# Shaping a minibinder against nucleoside 2-deoxyribosyltransferase

The target is a nucleoside 2-deoxyribosyltransferase from Rhodospirillales, or possibly one domain of it.

Target sequence: MTIIYIAGPISGLPDGNKPAFDHAQDMLTKAGHIVMSPHSLPFGMPESSYMDICLAMVRACERVVLLKGWENSLGVAAEQALAHKLGKTVGVIHFDHITDPADLVELAA

Starting design: QSEYERQLRNATSLDELKRLMKAMGGNMNAALLRVAQKRMRELSDDPDDVDLTIAAVAYGMKTGDPDFDIDEFIRRQ

Computed backbone of the complex, before any changes:
């Protein structure tokens, strides 16, 4: 059981990339992890309010999971940099290839 | 884009790297910022300061606030 923040691209994507975030959250939750996601936040906040809350989630998590497309996101760049500074585990998971939540029970360090 | 990446990867000092980033200005994006971060870590005596600096720059670029204070952001972290 790990406290996880899901980081990935949102801006400029259909529905804010919600399907990718929802799938990741569903799989990780079914694997027994506690999951935080930017998509749990209220709609309509300024970018600074949104970023401030997401960075607080990074501080609160044990692990940051990076979604496909993370390389081109400024939000993820900020989150990943803070996570590195704080010694959080950061890693990419390709949920496209995940069919069984049991494969996510143990996460690589 | 690939020329900017090459310049960042091959910078030999933090001062050169900072000059390159300033010269890129509005052409800087998330991918280039990550290349810069990796190189800053290779050149810096204090990698944790690099990470805070990159977080502040990315946050400022994402939020677009012309009055954004990078040093104040870093102090709050």
């Amino acid at each position: 059981m790990t406290i996880i923040y899901i980081a990935g691209p949102i801006s400029g994507l259909p529905d804010g990339n919600k399907p990718a975030f929802d799938h990741a959250q569903d799989m990780l939750t079914k694997a027994g992890h506690i999951v935080m996601s930017p998509h749990s936040l209220p709609f309509g906040m300024p970018e600074s309010s949104y970023m401030d809350i997401c960075l607080a989630m990074v501080r609160a998590c044990e692990r940051v999971v990076l979604l496909k497309g993370w390389e081109n996101s400024l939000g993820v760049a900020a989150e990943q940099a803070l996570a590195h500074k704080l010694g959080k585990t950061v890693g990419v998971i390709h949920f496209d290839h995940i069919t069984d939540p049991a494969d996510l029970v143990e996460l690589a360090a | 884009q690939s020329e900017y990446e090459r310049q960042l990867r091959n910078a030999t000092s933090l001062d050169e790297l900072k000059r390159l980033m300033k010269a890129m200005g509005g052409n800087m994006n998330a991918a280039l910022l990550r290349v810069a971060q990796k190189r800053m870590r290779e050149l810096s005596d204090d990698p944790d300061d690099v990470d805070l600096t990159i977080a502040a720059v990315a946050y400022g670029m994402k939020t677009g606030d012309p009055d954004f204070d990078i040093d104040e952001f870093i102090r709050r972290q």

This 77-residue minibinder lays its fourth helix across a mostly helical surface, running from target Lys85 past Ala81, Ala78 and Met51 to Glu47. Its third helix meets the target loop around Glu71 and Asn72, while its tail reaches target Arg59. Every structure and binding effect described here comes from computation, not measurement.

Each trial changes the best design so far, and replacements always refer to the binder.

## p.Tyr59His

Binder Tyr59, in helix 4, rests against target Ser48, Met51, Asp52 and Leu55 and hydrogen-bonds to Asp52. Can histidine do this job?

The modelled interaction gets much weaker, and no reliable binding arrangement emerges. The smaller, more polar ring probably cannot both cover the nonpolar surface and reach Asp52.

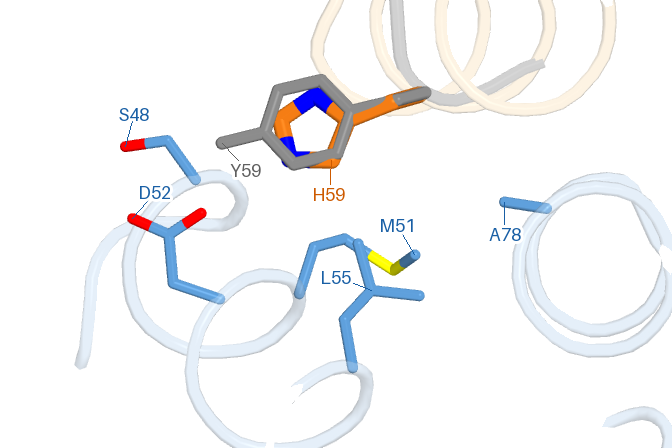
The p.Tyr59His replacement near target Met51, Asp52 and Leu55, with the old side chain gray, the new one orange and target residues blue. The close-ups each come from a single predicted structure, whose polar contacts are dashed; the text goes by what most predictions agree on, which may be fewer bonds.

## p.Arg34Lys

In helix 3, binder Arg34 hydrogen-bonds to target Gln80 and the backbone of Trp70, Glu71 and Ser73, and touches Ala77. What happens with lysine, another positive residue?

The replacement is predicted to destabilize the complex. Lysine merely leans on Glu71, likely because its single amino group cannot reproduce arginine's spread of hydrogen bonds here.

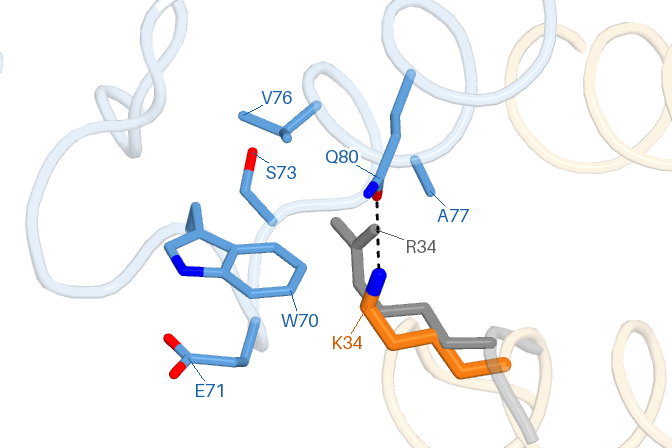
The p.Arg34Lys replacement beside target Trp70, Glu71, Ser73 and Gln80.

## p.Tyr59Lys and p.Lys62Glu

Near Tyr59 and its patch around target Asp52, binder Lys62 lies against target Met51 and Leu74 and hydrogen-bonds to Ser11. How does helix 4 fare with new charges at both positions?

Predicted binding weakens drastically, leaving the binder's placement uncertain. Losing the aromatic ring may be enough, but the two effects cannot be separated.

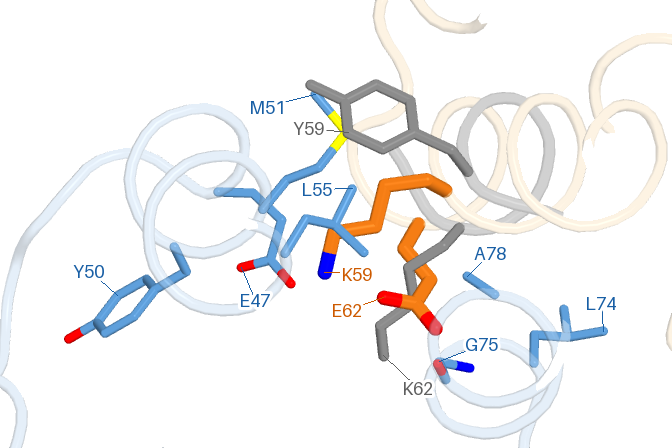
The p.Tyr59Lys and p.Lys62Glu replacements near target Glu47, Met51, Leu55 and Leu74.

## p.Gln77Leu

The binder's last residue, Gln77, hydrogen-bonds to target Arg59 through both backbone and side chain. How does a nonpolar end compare?

The modelled interaction gets weaker. Leucine settles against target Leu82 instead, which apparently does not repay the lost bonds to Arg59.

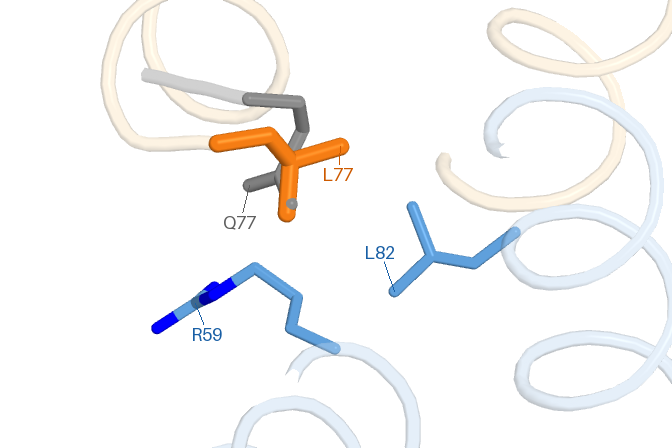
The p.Gln77Leu replacement with target Arg59 and Leu82.

## p.Asp51Leu and p.Ile74Gln

Binder Asp51, in helix 4, touches target Lys85, whereas Ile74, in helix 5, has no lasting target contact. What comes of making the first nonpolar and the second polar?

The pair is predicted to stabilize the complex, and both are carried forward. Leu51 spreads across target Ala81, His84, Lys85 and Ala109; Gln74 still has no regular partner. The broader coverage could help, but this trial cannot credit either replacement alone.

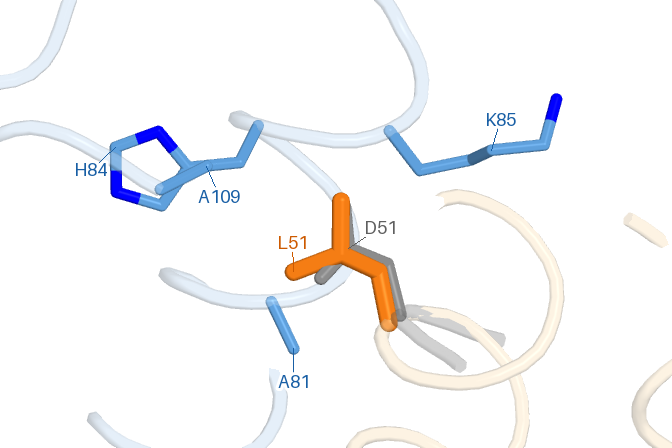
The p.Asp51Leu replacement among target Ala81, His84, Lys85 and Ala109.

## p.Ala55Leu

Binder Ala55, in helix 4, only grazes target Ala78, Ala81 and Leu82. What does a larger side chain do here?

The modelled interaction gets stronger, so leucine stays. It nestles against target Leu55, Ala78 and Leu82, while binder Phe73 loses contact with target Leu55. Leucine probably fills a hydrophobic gap that alanine leaves open.

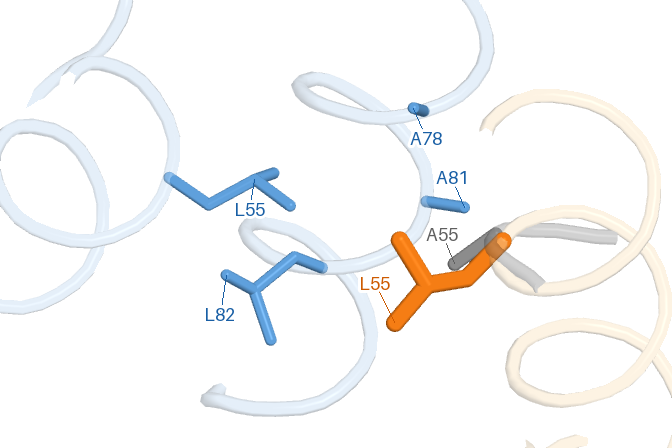
The p.Ala55Leu replacement facing target Leu55, Ala78, Ala81 and Leu82.

## p.Leu33Arg

Binder Leu33, in helix 3, just brushes target Leu74 and Ala77. Does a long, charged residue make a difference?

Predicted binding is essentially unchanged, and Leu33 remains. Arginine lies against Leu74, but binder Ala30 loses target Ser73 and Leu74, and Arg34 loses its bond to target Trp70. Gains and losses may cancel.

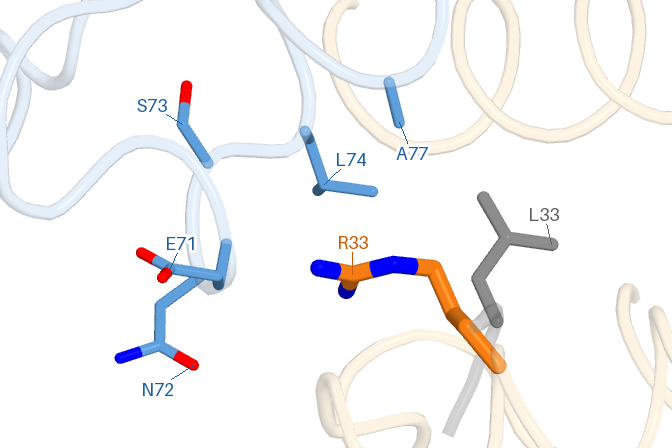
The p.Leu33Arg replacement near target Ser73, Leu74 and Ala77.

## p.Asn29Gln and p.Arg34Lys

Binder loop residue Asn29 skims target Leu74, while Arg34 now bonds to target Gln80 and the Trp70 and Glu71 backbone. What follows from glutamine and lysine together?

The modelled interaction holds about steady, and neither is kept. Gln29 makes no persistent contact, but Lys34 bonds to target Asn72 and the Glu71 backbone, and binder Lys62 gains a salt bridge to target Glu47. These may compensate for the lost arginine bonds.

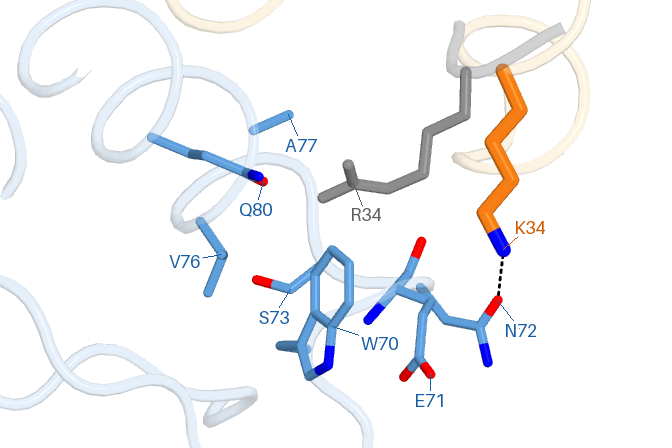
The p.Arg34Lys replacement near target Trp70, Glu71, Asn72 and Gln80.

## p.Leu51Asp

Binder Leu51 covers target Ala81, His84, Lys85 and Ala109. What if the original aspartate returns, with binder Gln74 and Leu55 in place?

Predicted stability hardly moves, and Leu51 is retained. Aspartate hydrogen-bonds to His84 and the Lys85 backbone, so polar bonds seem able to substitute for nonpolar coverage. This cautions against crediting leucine alone for the earlier gain.

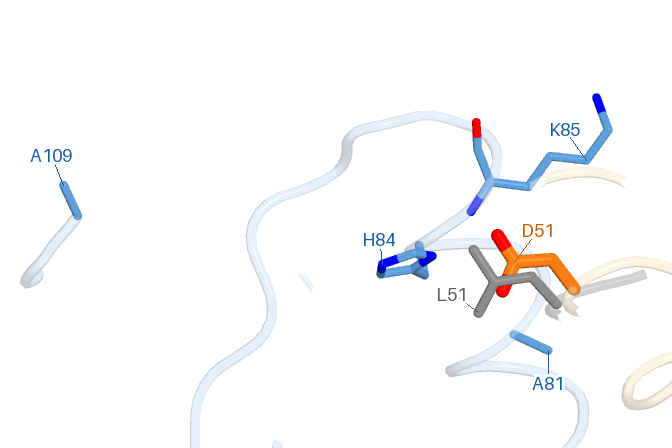
The p.Leu51Asp replacement beside target Ala81, His84, Lys85 and Ala109.

## p.Ala30Pro

Early in helix 3, binder Ala30 touches target Asn72, Ser73 and Leu74. How does proline's ring suit this spot?

Proline is predicted to stabilize the complex and joins the best design so far. It contacts Asn72 and Leu74, although binder Arg34 lets go of target Trp70 and Gln80. The contacts do not explain the gain; proline may stiffen the start of the helix.

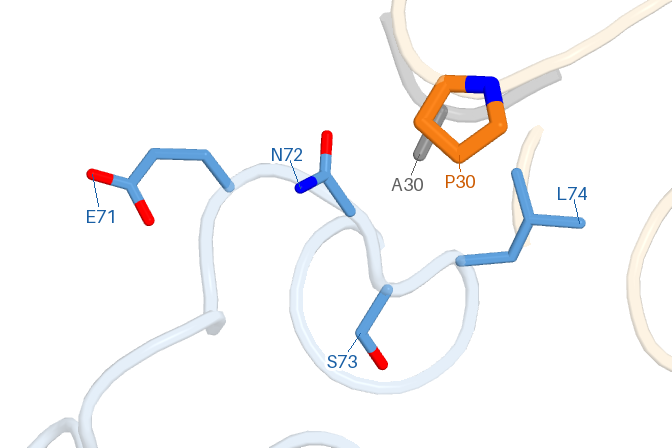
The p.Ala30Pro replacement against target Asn72, Ser73 and Leu74.

## p.Met24Arg and p.Lys62Glu

Binder Met24, in helix 2, has no regular target partner, while Lys62 still meets target Ser11, Met51 and Leu74. What happens when one turns positive and the other negative?

The modelled interaction gets weaker. Arg24 makes no lasting contact either. Glu62 touches target Met51 and Gly75, but loses the Ser11 bond and sits close to negatively charged Glu47. Repulsion is plausible, though Arg24 may contribute.

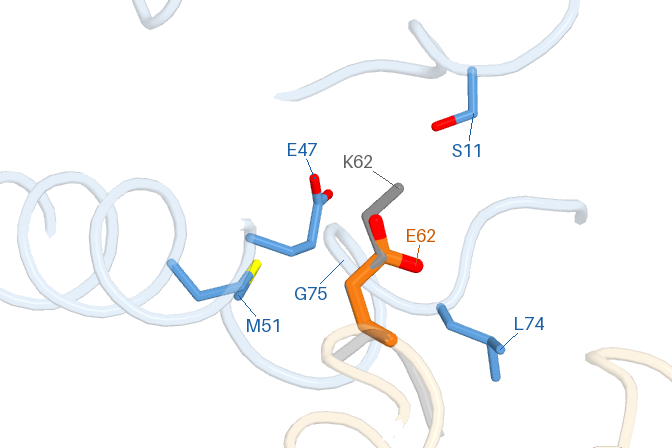
The p.Lys62Glu replacement near target Ser11, Glu47, Met51 and Gly75.

## p.Arg34Lys and p.Lys62Gln

Binder Arg34 now holds only target Glu71, while Lys62 keeps its contacts with Ser11, Met51 and Leu74. How do lysine and neutral glutamine compare?

Predicted binding stays about level, and the pair is set aside. Lys34 matches arginine's remaining contacts. Gln62 preserves lysine's partners and adds hydrogen bonds to target Glu47 and the Gly75 backbone, suggesting that positive charge is optional at position 62.

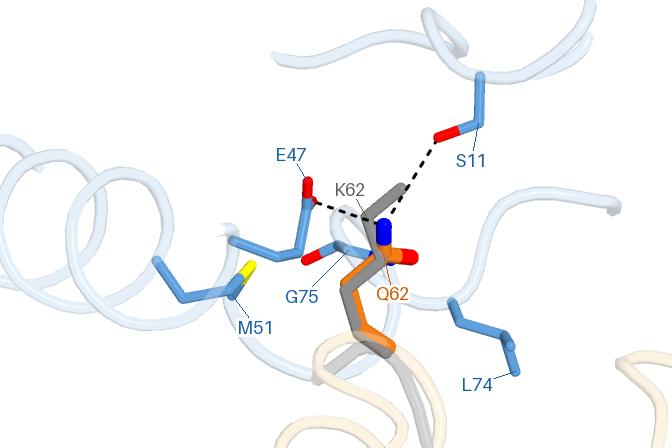
The p.Lys62Gln replacement among target Ser11, Glu47, Met51, Leu74 and Gly75.

## p.Phe68Leu

Binder Phe68 sits in a loop with no sustained target contact. Does its identity matter?

The replacement is predicted to destabilize the complex. Leu68 also stays off the target, and contacts elsewhere shift both ways without explaining the result. Phenylalanine may support the binder's own fold.

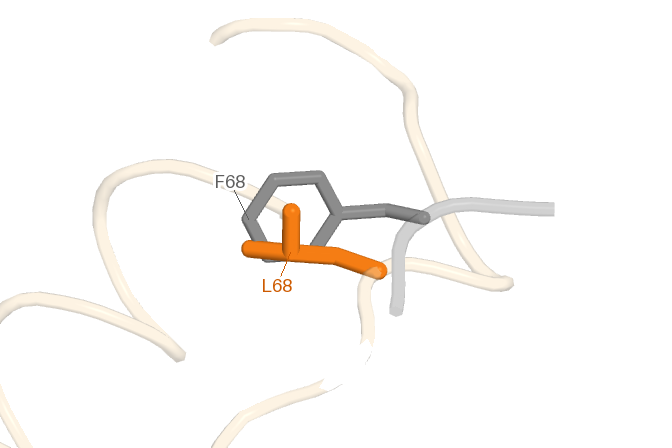
The p.Phe68Leu replacement, with no target residue close enough to draw.

## p.Pro30Gly

Binder Pro30 rests on target Asn72 and Leu74. What does flexible glycine do in its place?

The modelled interaction gets weaker, even though Gly30 forms a backbone hydrogen bond with Asn72 and binder Arg34 regains target Trp70 and Gln80. Proline's rigidity and nonpolar surface seem worth more than those bonds.

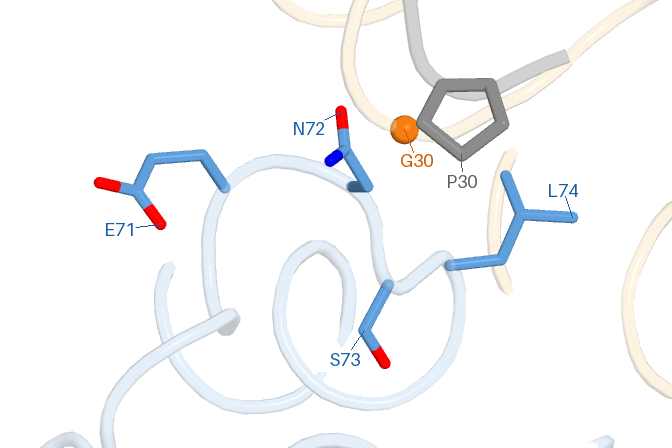
The p.Pro30Gly replacement beside target Asn72, Ser73 and Leu74.

## p.Leu51Ile and p.Leu55Ile

Binder Leu51 lies by target Ala81, His84, Lys85 and Ala109, and binder Leu55 by target Leu55, Ala78 and Leu82. Are their isomers interchangeable with them?

Predicted stability falls sharply, and the binder can no longer be placed reliably. Isoleucine branches nearer the backbone, which may spoil the fit or strain helix 4. Either position could be responsible.

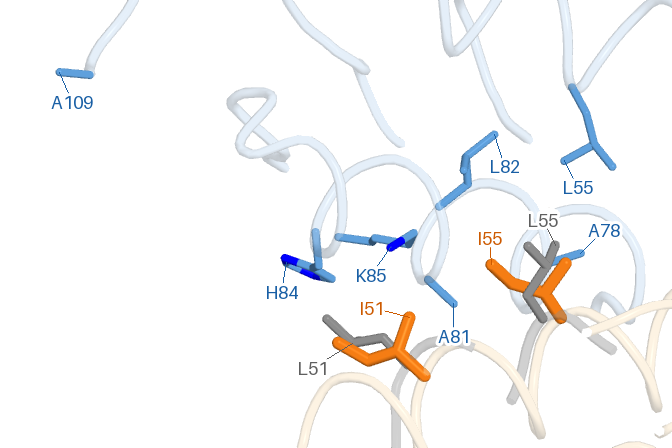
The p.Leu51Ile and p.Leu55Ile replacements near target Leu55, Ala81, Leu82 and Lys85.

## p.Asn27Glu

Binder Asn27 occupies a loop and has no consistent target partner. What does a negative charge do there?

The modelled interaction is much the same, so Asn27 stays. Glutamate finds no steady partner either, and probably faces solvent.

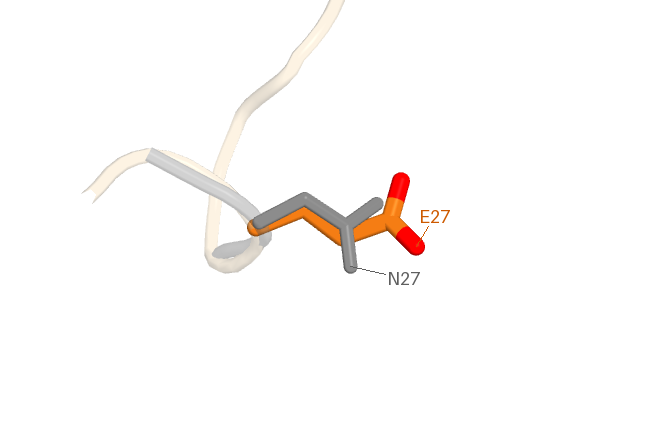
The p.Asn27Glu replacement, with no target residue near enough to show.

## p.Leu55Arg and p.Tyr59Gln

Binder Leu55 and Tyr59 share target Leu55, with the leucine also touching Ala78 and Leu82, and the tyrosine Met51 and Asp52. How do polar side chains fare here?

The pair is predicted to destabilize the complex severely, with no dependable binding arrangement. Together they probably strip the interface of its hydrophobic centre, though their separate shares are unknown.

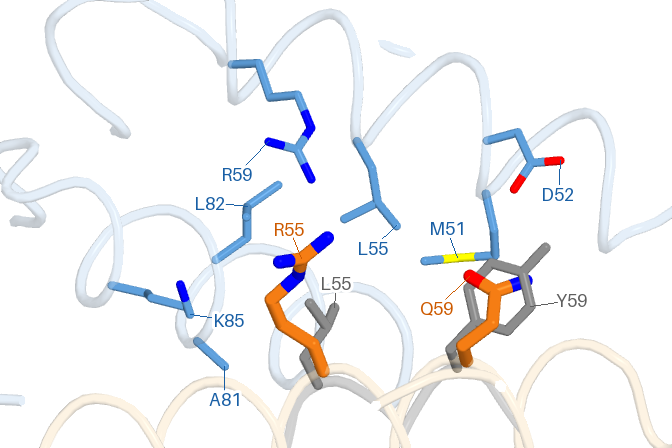
The p.Leu55Arg and p.Tyr59Gln variant laid onto the earlier design's pose, near target Met51, Asp52, Leu55 and Leu82.

## What this target wants from a binder

The best design overall carries p.Ala30Pro, p.Asp51Leu, p.Ala55Leu and p.Ile74Gln. Its interface is confidently modelled, and its predicted binding is much stronger than at the start.

Final design: QSEYERQLRNATSLDELKRLMKAMGGNMNPALLRVAQKRMRELSDDPDDVLLTILAVAYGMKTGDPDFDIDEFQRRQ

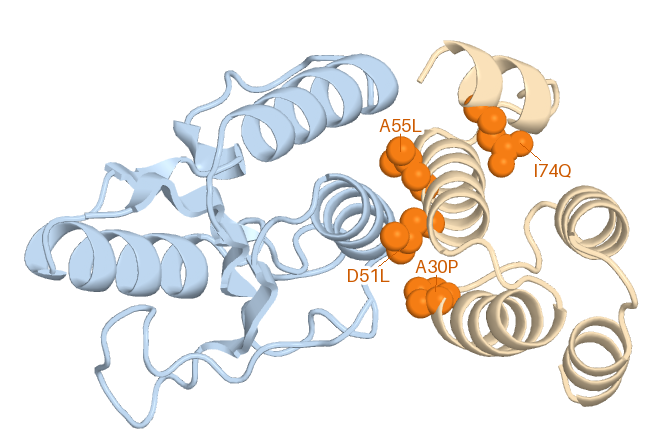
The final complex, with the target pale blue, the binder pale orange and side chains that differ from the start as orange spheres.

The predictions favor a hydrophobic centre on binder helix 4: leucine at 55 against target Leu55, Ala78 and Leu82, and tyrosine at 59 covering target Met51 and bonding to Asp52. Every variant replacing either fares far worse in the models, although only p.Tyr59His is tested alone.

Around that centre, the predictions favor proline at binder position 30 against the target loop, a polar residue at 77 for target Arg59, and phenylalanine at 68. Binder position 51 accepts leucine or aspartate. Position 62 appears to suit a long hydrogen-bond donor, lysine or glutamine. Arginine is the safer choice at 34, since lysine keeps level only in later designs alongside other replacements.

The models argue against glycine at binder position 30, leucine at 68 or 77, paired isoleucines at 51 and 55, polar replacements across the centre and, more tentatively, a negative charge at 62 beside target Glu47.